Scientist: What surface does this 86-residue minibinder cover on its target, bacterial thioredoxin?

The target sequence is MAVTNVTDADFANETNEGLVLADLGAPWCGPCKMIAPVLEELDAEMSGKAKIVKLDVDQNPETAQEYGVMSIPTLLFFKDGELVDKKVGFKSREELAETLNQHQ

The starting binder is DEADRAFRIFRRIARRLAEERRRRGVSIRRLRRELMRELRREGDIPEYFIEFLAAVLEFILDEVDKGRRIDWDSLRRLARLYMKLQ

In silico complex, binder last:
Amino acid sequence: MAVTNVTDADFANETNEGLVLADLGAPWCGPCKMIAPVLEELDAEMSGKAKIVKLDVDQNPETAQEYGVMSIPTLLFFKDGELVDKKVGFKSREELAETLNQHQ
Amino acid sequence: DEADRAFRIFRRIARRLAEERRRRGVSIRRLRRELMRELRREGDIPEYFIEFLAAVLEFILDEVDKGRRIDWDSLRRLARLYMKLQ
């Protein structure tokens, strides 16, 4: 299943249950381009364990404002609606998987 | 295949540019510009992939600045996946 695009309108609903990794970025951003295929691999690896979503901050500025996102990409980790971790910049699949496994 | 060929060309250029960064401290912006110029001269690499490879160069240069080794096989796999997803 491919990484799902979310919006300001549905962000809370898409992150309120289970283990969720949210990628806040933009398609023109270089490190955001690099992390896109990482997240697709991670999504396949974590099927049934975690959900991965992405939000375009240019089109959906309210979520970035709410979480104080000052630099992209920013990766927000949610467990049952609670923000439990935050990473900024490019991260490897291995690091992201480790972080997700830590919050199971 | 197409991504692997483009990545081999990229890797050769990127290794040279990383050495220029290490030896002479050339700015990342200048090195990125030089990479894109050389890749465009190939004529058969799609612009979206040239832009992706430019982002990979900036990552490499940042890792080199931090004294870290470059995992070329992982980056090649990432580049192949990026092209496939387009």
């Amino acid at each position: 299943m491919a990484v799902t695009n979310v919006t300001d309108a549905d962000f809370a609903n898409e992150t309120n249950e289970g283990l969720v990794l949210a990628d806040l970025g933009a398609p023109w951003c270089g490190p955001c381009k690099m992390i896109a295929p990482v997240l697709e691999e991670l999504d396949a690896e974590m099927s049934g364990k975690a959900k991965i979503v992405k939000l375009d901050v240019d089109q959906n500025p309210e979520t970035a404002q709410e979480y104080g996102v000052m630099s992209i990409p920013t990766l927000l980790f949610f467990k049952d609606g609670e923000l439990v971790d935050k990473k900024v910049g490019f991260k490897s699949r291995e690091e992201l998987a480790e972080t997700l496994n830590q919050h199971q | 295949d197409e991504a692997d060929r483009a990545f081999r060309i990229f890797r050769r250029i990127a290794r040279r540019l990383a050495e220029e960064r290490r030896r002479r401290g050339v700015s990342i912006r200048r090195l990125r510009r030089e990479l894109m110029r050389e890749l465009r001269r190939e004529g058969d690499i799609p612009e979206y992939f040239i832009e992706f490879l430019a982002a990979v160069l900036e990552f490499i240069l940042d890792e080199v600045d931090k004294g870290r080794r470059i995992d070329w096989d992982s980056l090649r796999r990432l580049a192949r996946l990026y092209m496939k997803l387009q």

Colleague: It covers a helical stretch of the target from G30 to E41, plus F90 in a nearby loop. The target's M34, P37, V38 and F90 offer nonpolar surface, bordered by the charged K33, E40 and E41. The binder meets this patch with helices 3 and 4. All the structures and binding effects here are computed estimates, which only experiments could confirm.

Scientist: Take the starting binder as the reference, and let any variant that beats it take over. What happens to binding with the replacement L85D?

Colleague: It likely goes down. L85, in binder helix 4, rests against the target's P37 and E40, while the aspartate variant has no reliably predicted placement. Aspartate probably gives up nonpolar contact with the proline and brings a negative charge close to the glutamate.

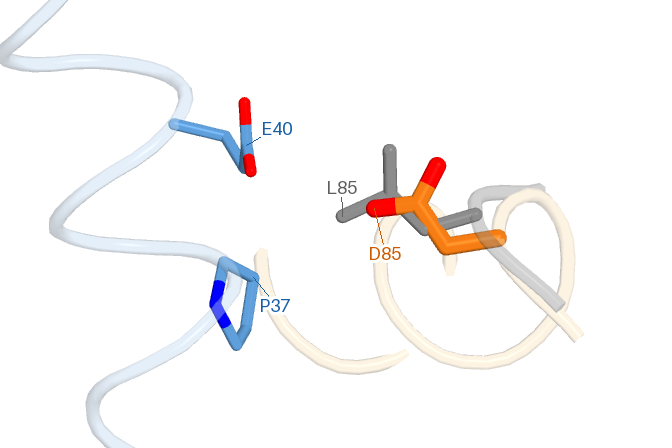
L85D near target P37 and E40, with the old side chain gray, the new one orange and target residues blue. Each close-up shows one of several predicted models, with close polar atoms joined by dashes; the discussion ignores those that don't recur across predictions.

Scientist: Where does the L81Y variant land relative to the reference?

Colleague: Below it, in predicted binding. L81 in helix 4 lies against the target's P37 and E41. With tyrosine, the binder's position becomes uncertain, which suggests that a large, rigid ring fits this space poorly.

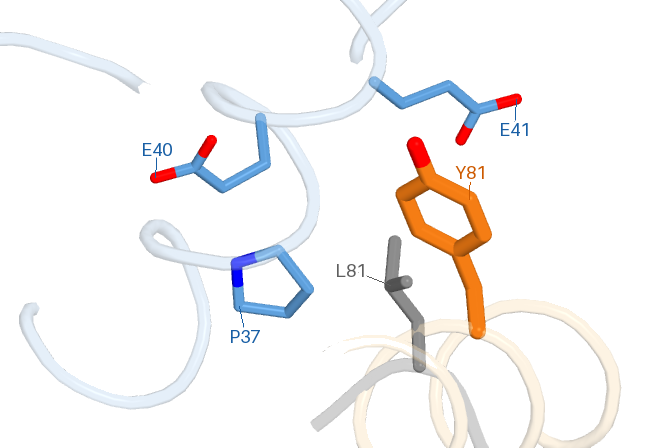
L81Y beside target P37, E40 and E41.

Scientist: Does the F59Y variant gain or lose affinity?

Colleague: Neither; predicted affinity is about the same, so F59 stays. Either ring reaches from helix 3 to the target's M34 and F90. The added hydroxyl seems to be tolerated without offering anything useful.

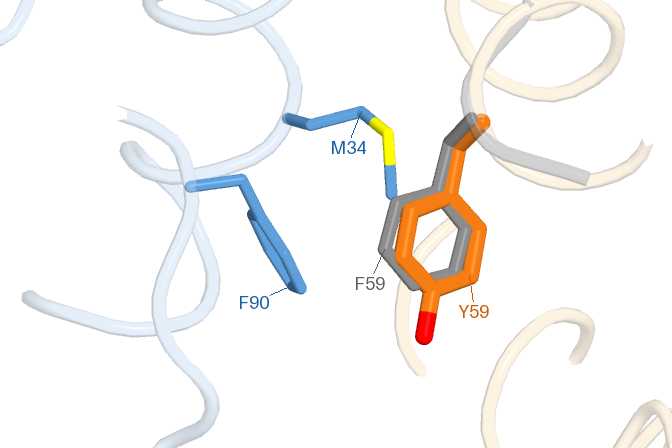
F59Y beside target M34 and F90.

Scientist: What happens to binding in the S74Y variant?

Colleague: It likely goes up a great deal, and this becomes the reference. S74 in helix 4 has no lasting contact with the target, whereas tyrosine reaches the target's F90. The added aromatic packing plausibly outweighs the loss of a salt bridge between binder E51 and target K33.

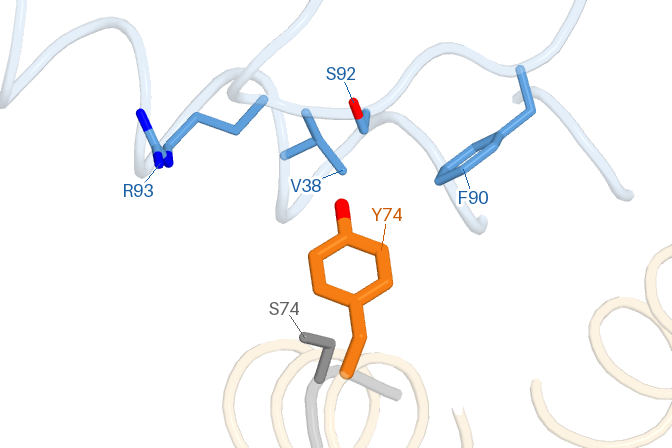
S74Y with target V38, F90, S92 and R93.

Scientist: With Y74 carried forward, where does F52V land?

Colleague: Far below the reference, by prediction. F52 in helix 3 sits against the target's K33 and M34, and valine leaves no dependable bound arrangement. It is probably too short to cover the methionine and the hydrocarbon stem of the lysine.

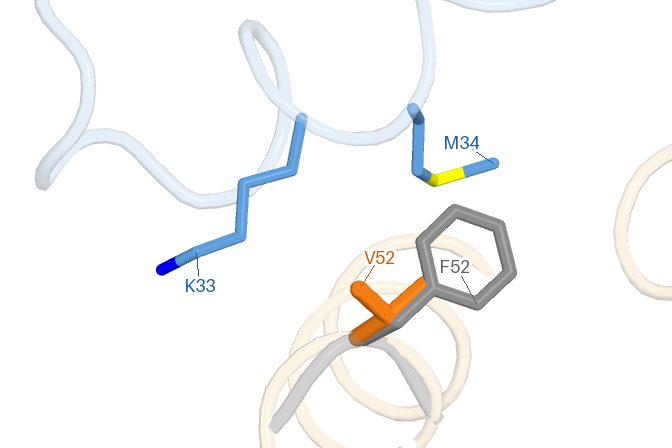
F52V laid onto the earlier design's pose, with target K33 and M34.

Scientist: Explain whether Y82E gains or loses affinity.

Colleague: It is predicted to lose a lot. Y82 in helix 4 leans on the target's P37, but the glutamate variant cannot be placed with confidence. Aromatic rings pair well with proline rings, and a flexible, charged side chain is presumably a poor substitute.

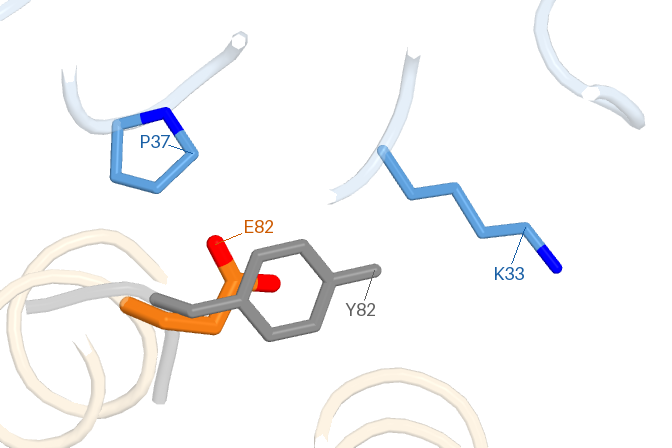
Y82E near target K33 and P37.

Scientist: What happens to binding with Y82W?

Colleague: It likely falls sharply. Tryptophan still meets the target's P37, as tyrosine does, but binder L78 loses touch with target V38. The larger ring may disturb the seating of helix 4, so being aromatic seems insufficient here.

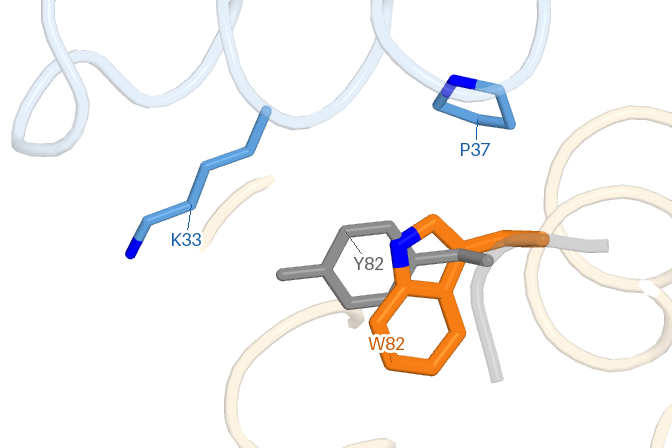
Y82W near target K33 and P37.

Scientist: Where does the F59M variant land?

Colleague: Far below the reference in the predictions. F59 spans the target's M34 and F90, whereas methionine yields no trustworthy model of the complex. Although methionine is nonpolar, it lacks the flat, rigid face shared by phenylalanine and tyrosine, which may be what this spot needs.

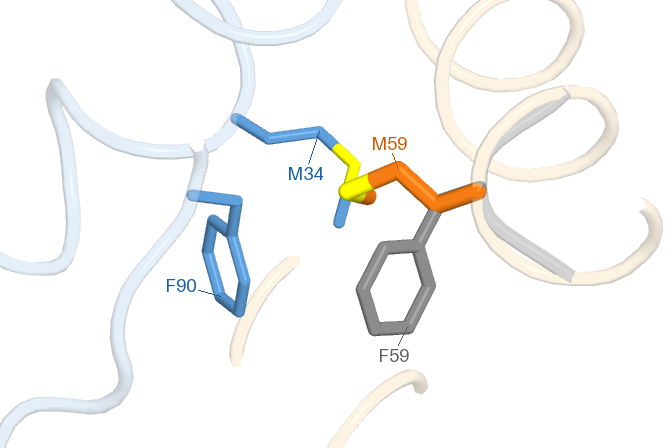
F59M laid onto the earlier design's pose, with target M34 and F90.

Scientist: Does A55V gain or lose affinity?

Colleague: It loses predicted affinity. A55 in helix 3 sits against the target's G30. Valine keeps that contact and adds target M34, while binder Y74 gains a hydrogen bond to the backbone of target R93. These gains don't explain the decline, though a branched side chain might crowd the close approach to glycine.

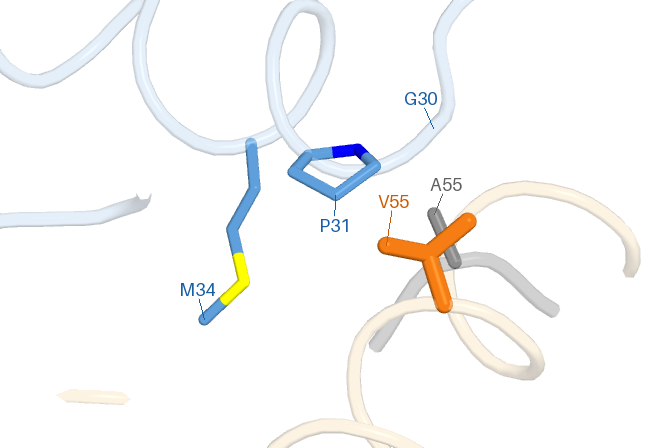
A55V with target G30, P31 and M34.

Scientist: What happens to binding in the F59I variant?

Colleague: It likely drops steeply. In place of phenylalanine's packing against target M34 and F90, there is no well-defined binding mode. Isoleucine branches next to the backbone and probably cannot reproduce the ring's reach or shape.

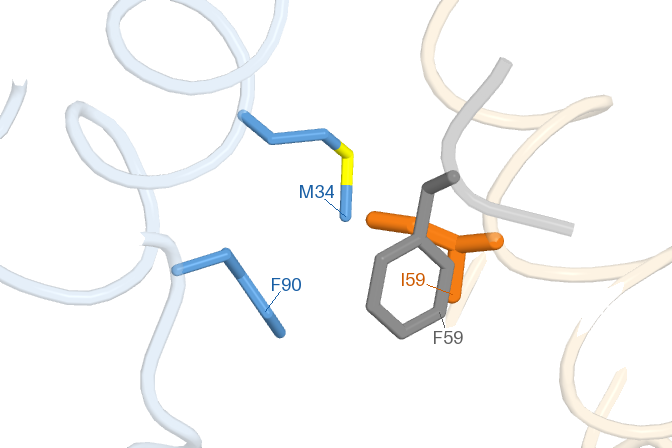
F59I beside target M34 and F90.

Scientist: Where does Y74H land relative to the reference?

Colleague: Above it in predicted binding, so H74 is carried forward. Tyrosine's contact with target F90 gives way to a hydrogen bond from histidine to target E41. Binder F52 also picks up target P37, and binder L78 picks up target E41. The smaller, polar ring may let both helices settle more closely against the target's helix.

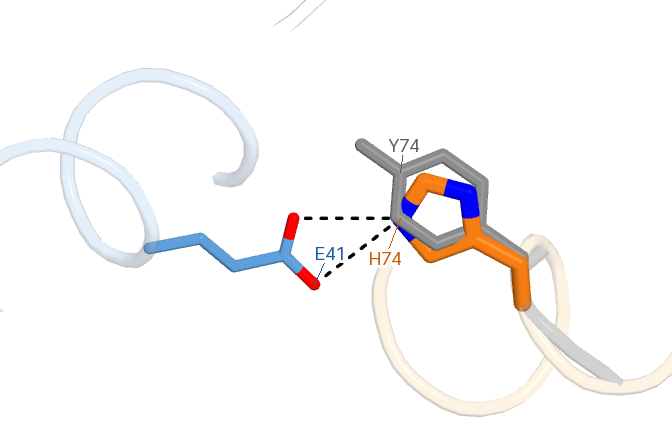
Y74H with target E41, the old binder laid onto the new pose.

Scientist: Does L78V gain or lose affinity against that new reference?

Colleague: It is expected to lose heavily. L78 in helix 4 touches the target's P37, V38 and E41, and with valine the docking is uncertain. Being one carbon shorter, valine probably leaves this central space underfilled.

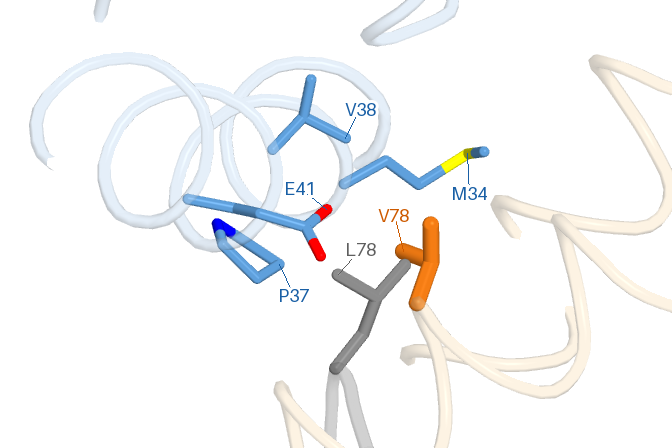
L78V with target M34, P37, V38 and E41.

Scientist: What happens to binding with Y82F?

Colleague: It likely goes down a long way. In this reference, Y82 contacts the target's K33 and P37, while phenylalanine retains only P37. Only the hydroxyl is removed, so it may help hold the ring against the lysine, although no specific hydrogen bond accounts for so large an effect.

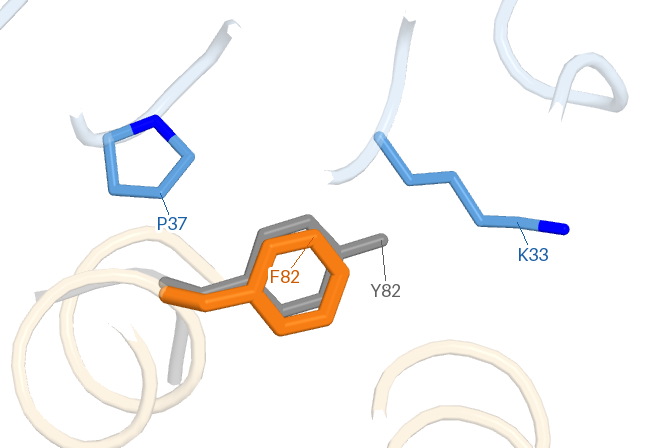
Y82F near target K33 and P37.

Scientist: Where does the L81I variant land?

Colleague: Above the reference, by prediction, so I81 is kept alongside H74. Leucine here contacts the target's P37 and E40. Isoleucine holds both and adds E41, and binder L85 gains target A36. The two side chains are the same size, so the benefit probably comes from where the branch sits.

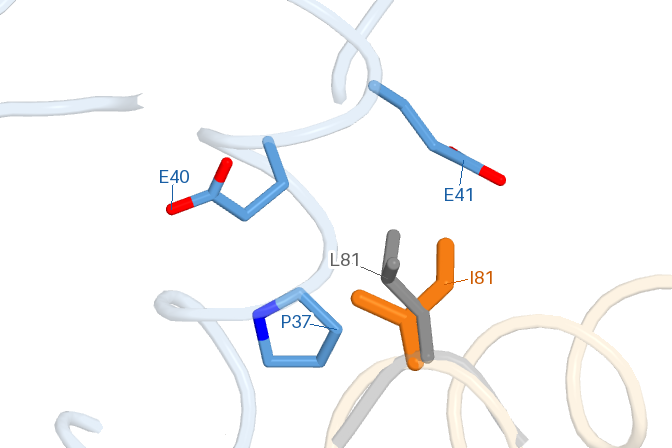
L81I beside target P37, E40 and E41.

Scientist: Explain whether H74K gains or loses affinity.

Colleague: It loses computed affinity. Histidine's hydrogen bond to target E41 is exchanged for a salt bridge from lysine to target E94. Binder R77 now pairs with E41, while binder L78 loses its contact there. Salt bridges near solvent often contribute little, and these may not make up for the lost hydrogen bond and packing.

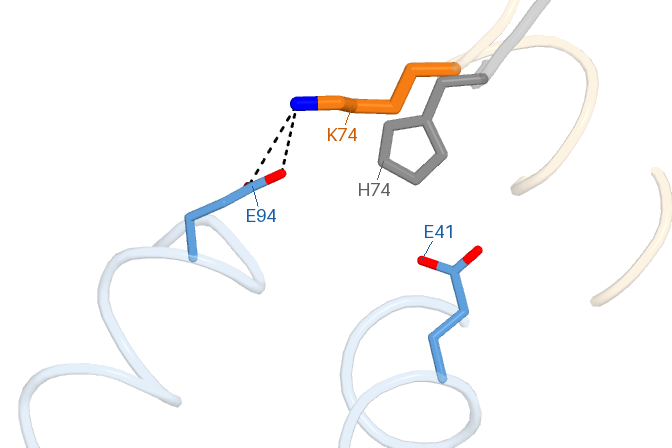
H74K with target E41 and E94.

Scientist: What happens to binding in the I81Y variant?

Colleague: It likely weakens greatly. I81 fits against the target's P37, E40 and E41, but tyrosine gives no convincing placement. This agrees with L81Y and again suggests that the position suits a compact aliphatic side chain.

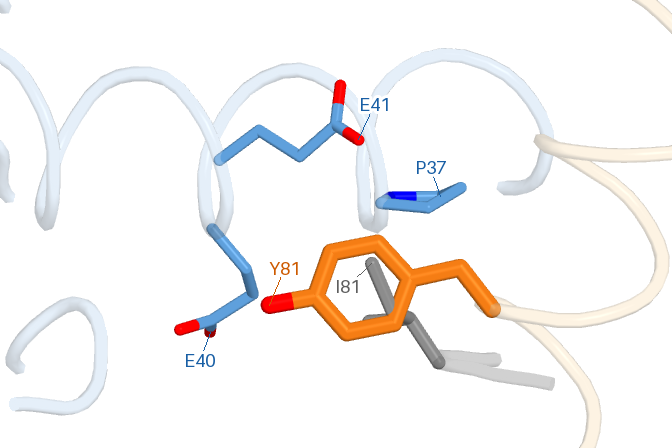
I81Y beside target P37, E40 and E41.

Scientist: Where does L78I land relative to the reference?

Colleague: Far below it in modelled binding. Of leucine's target contacts, P37, V38 and E41, isoleucine keeps only P37. Binder F52 also loses target P37, H74 loses its hydrogen bond to target E41, and I81 loses target E40. Binder V56 gains target M34 and R77 gains a salt bridge to target E41, apparently without compensating. As with valine, branching next to the backbone seems to fit badly here.

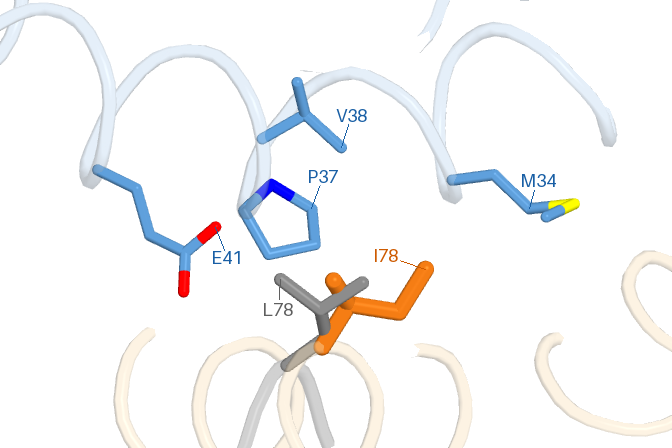
L78I with target M34, P37, V38 and E41.

Scientist: Does F52R gain or lose affinity?

Colleague: A large loss is predicted. F52 now covers the target's K33, M34 and P37, and arginine leaves the bound position unresolved. Like valine, it removes the aromatic ring, and its positive charge may also repel the lysine.

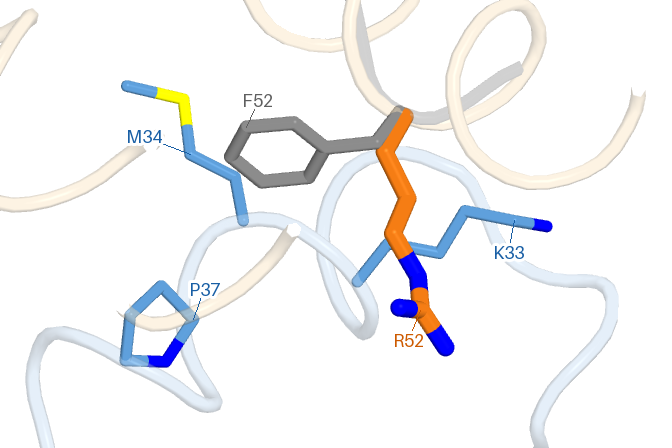
F52R laid onto the earlier design's pose, with target K33, M34 and P37.

Scientist: What happens to binding with F59V?

Colleague: It likely becomes much weaker. Phenylalanine touches both M34 and F90 on the target, while valine reaches only M34. Together with the other replacements here, this suggests that it takes an aromatic ring to bridge the two well.

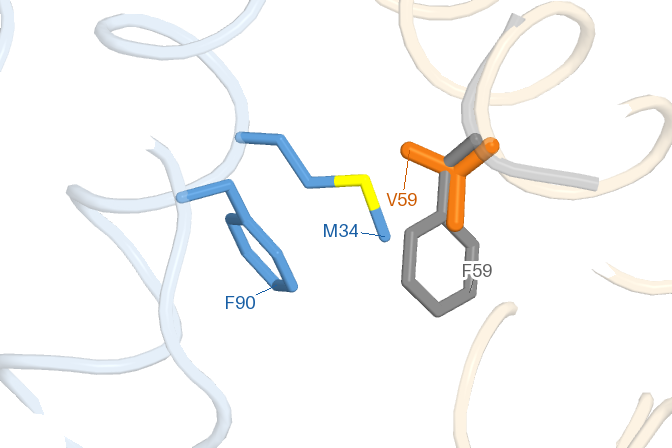
F59V beside target M34 and F90.

Scientist: Which variant is best overall?

Colleague: The one carrying S74H and L81I relative to the start. It is predicted to bind far better than the starting binder, and its interface is modelled with confidence.

Its sequence is DEADRAFRIFRRIARRLAEERRRRGVSIRRLRRELMRELRREGDIPEYFIEFLAAVLEFILDEVDKGRRIDWDHLRRLARIYMKLQ

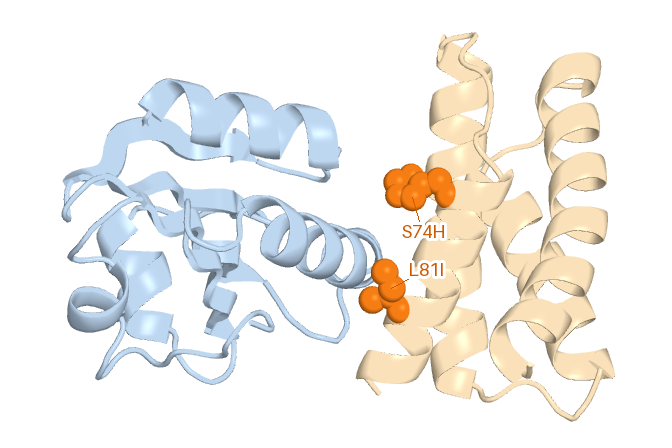
The whole final complex, with the target pale blue, the binder pale orange and the side chains changed by S74H and L81I as orange spheres.

Scientist: So what does this target want from a binder?

Colleague: The predictions favor closely fitted nonpolar packing around the target's M34 and P37. On binder helix 3, that means phenylalanine at 52, a small alanine at 55 facing target G30, and phenylalanine or tyrosine at 59 to span target M34 and F90.

On helix 4, they favor leucine at 78, isoleucine at 81 and tyrosine at 82, all gathered around target P37, with leucine at 85 against target A36 and E40. At 74, tyrosine does far better than serine, and histidine, hydrogen bonded to target E41, does better still.

They argue against putting arginine at 52 or acids at 82 and 85, removing the ring at 59, adding bulk at 55 or 81, and trading H74 for a lysine salt bridge. Even similar side chains need individual attention: neither phenylalanine nor tryptophan stands in for Y82, and the same replacement of leucine by isoleucine that improves predicted binding at 81 greatly weakens it at 78.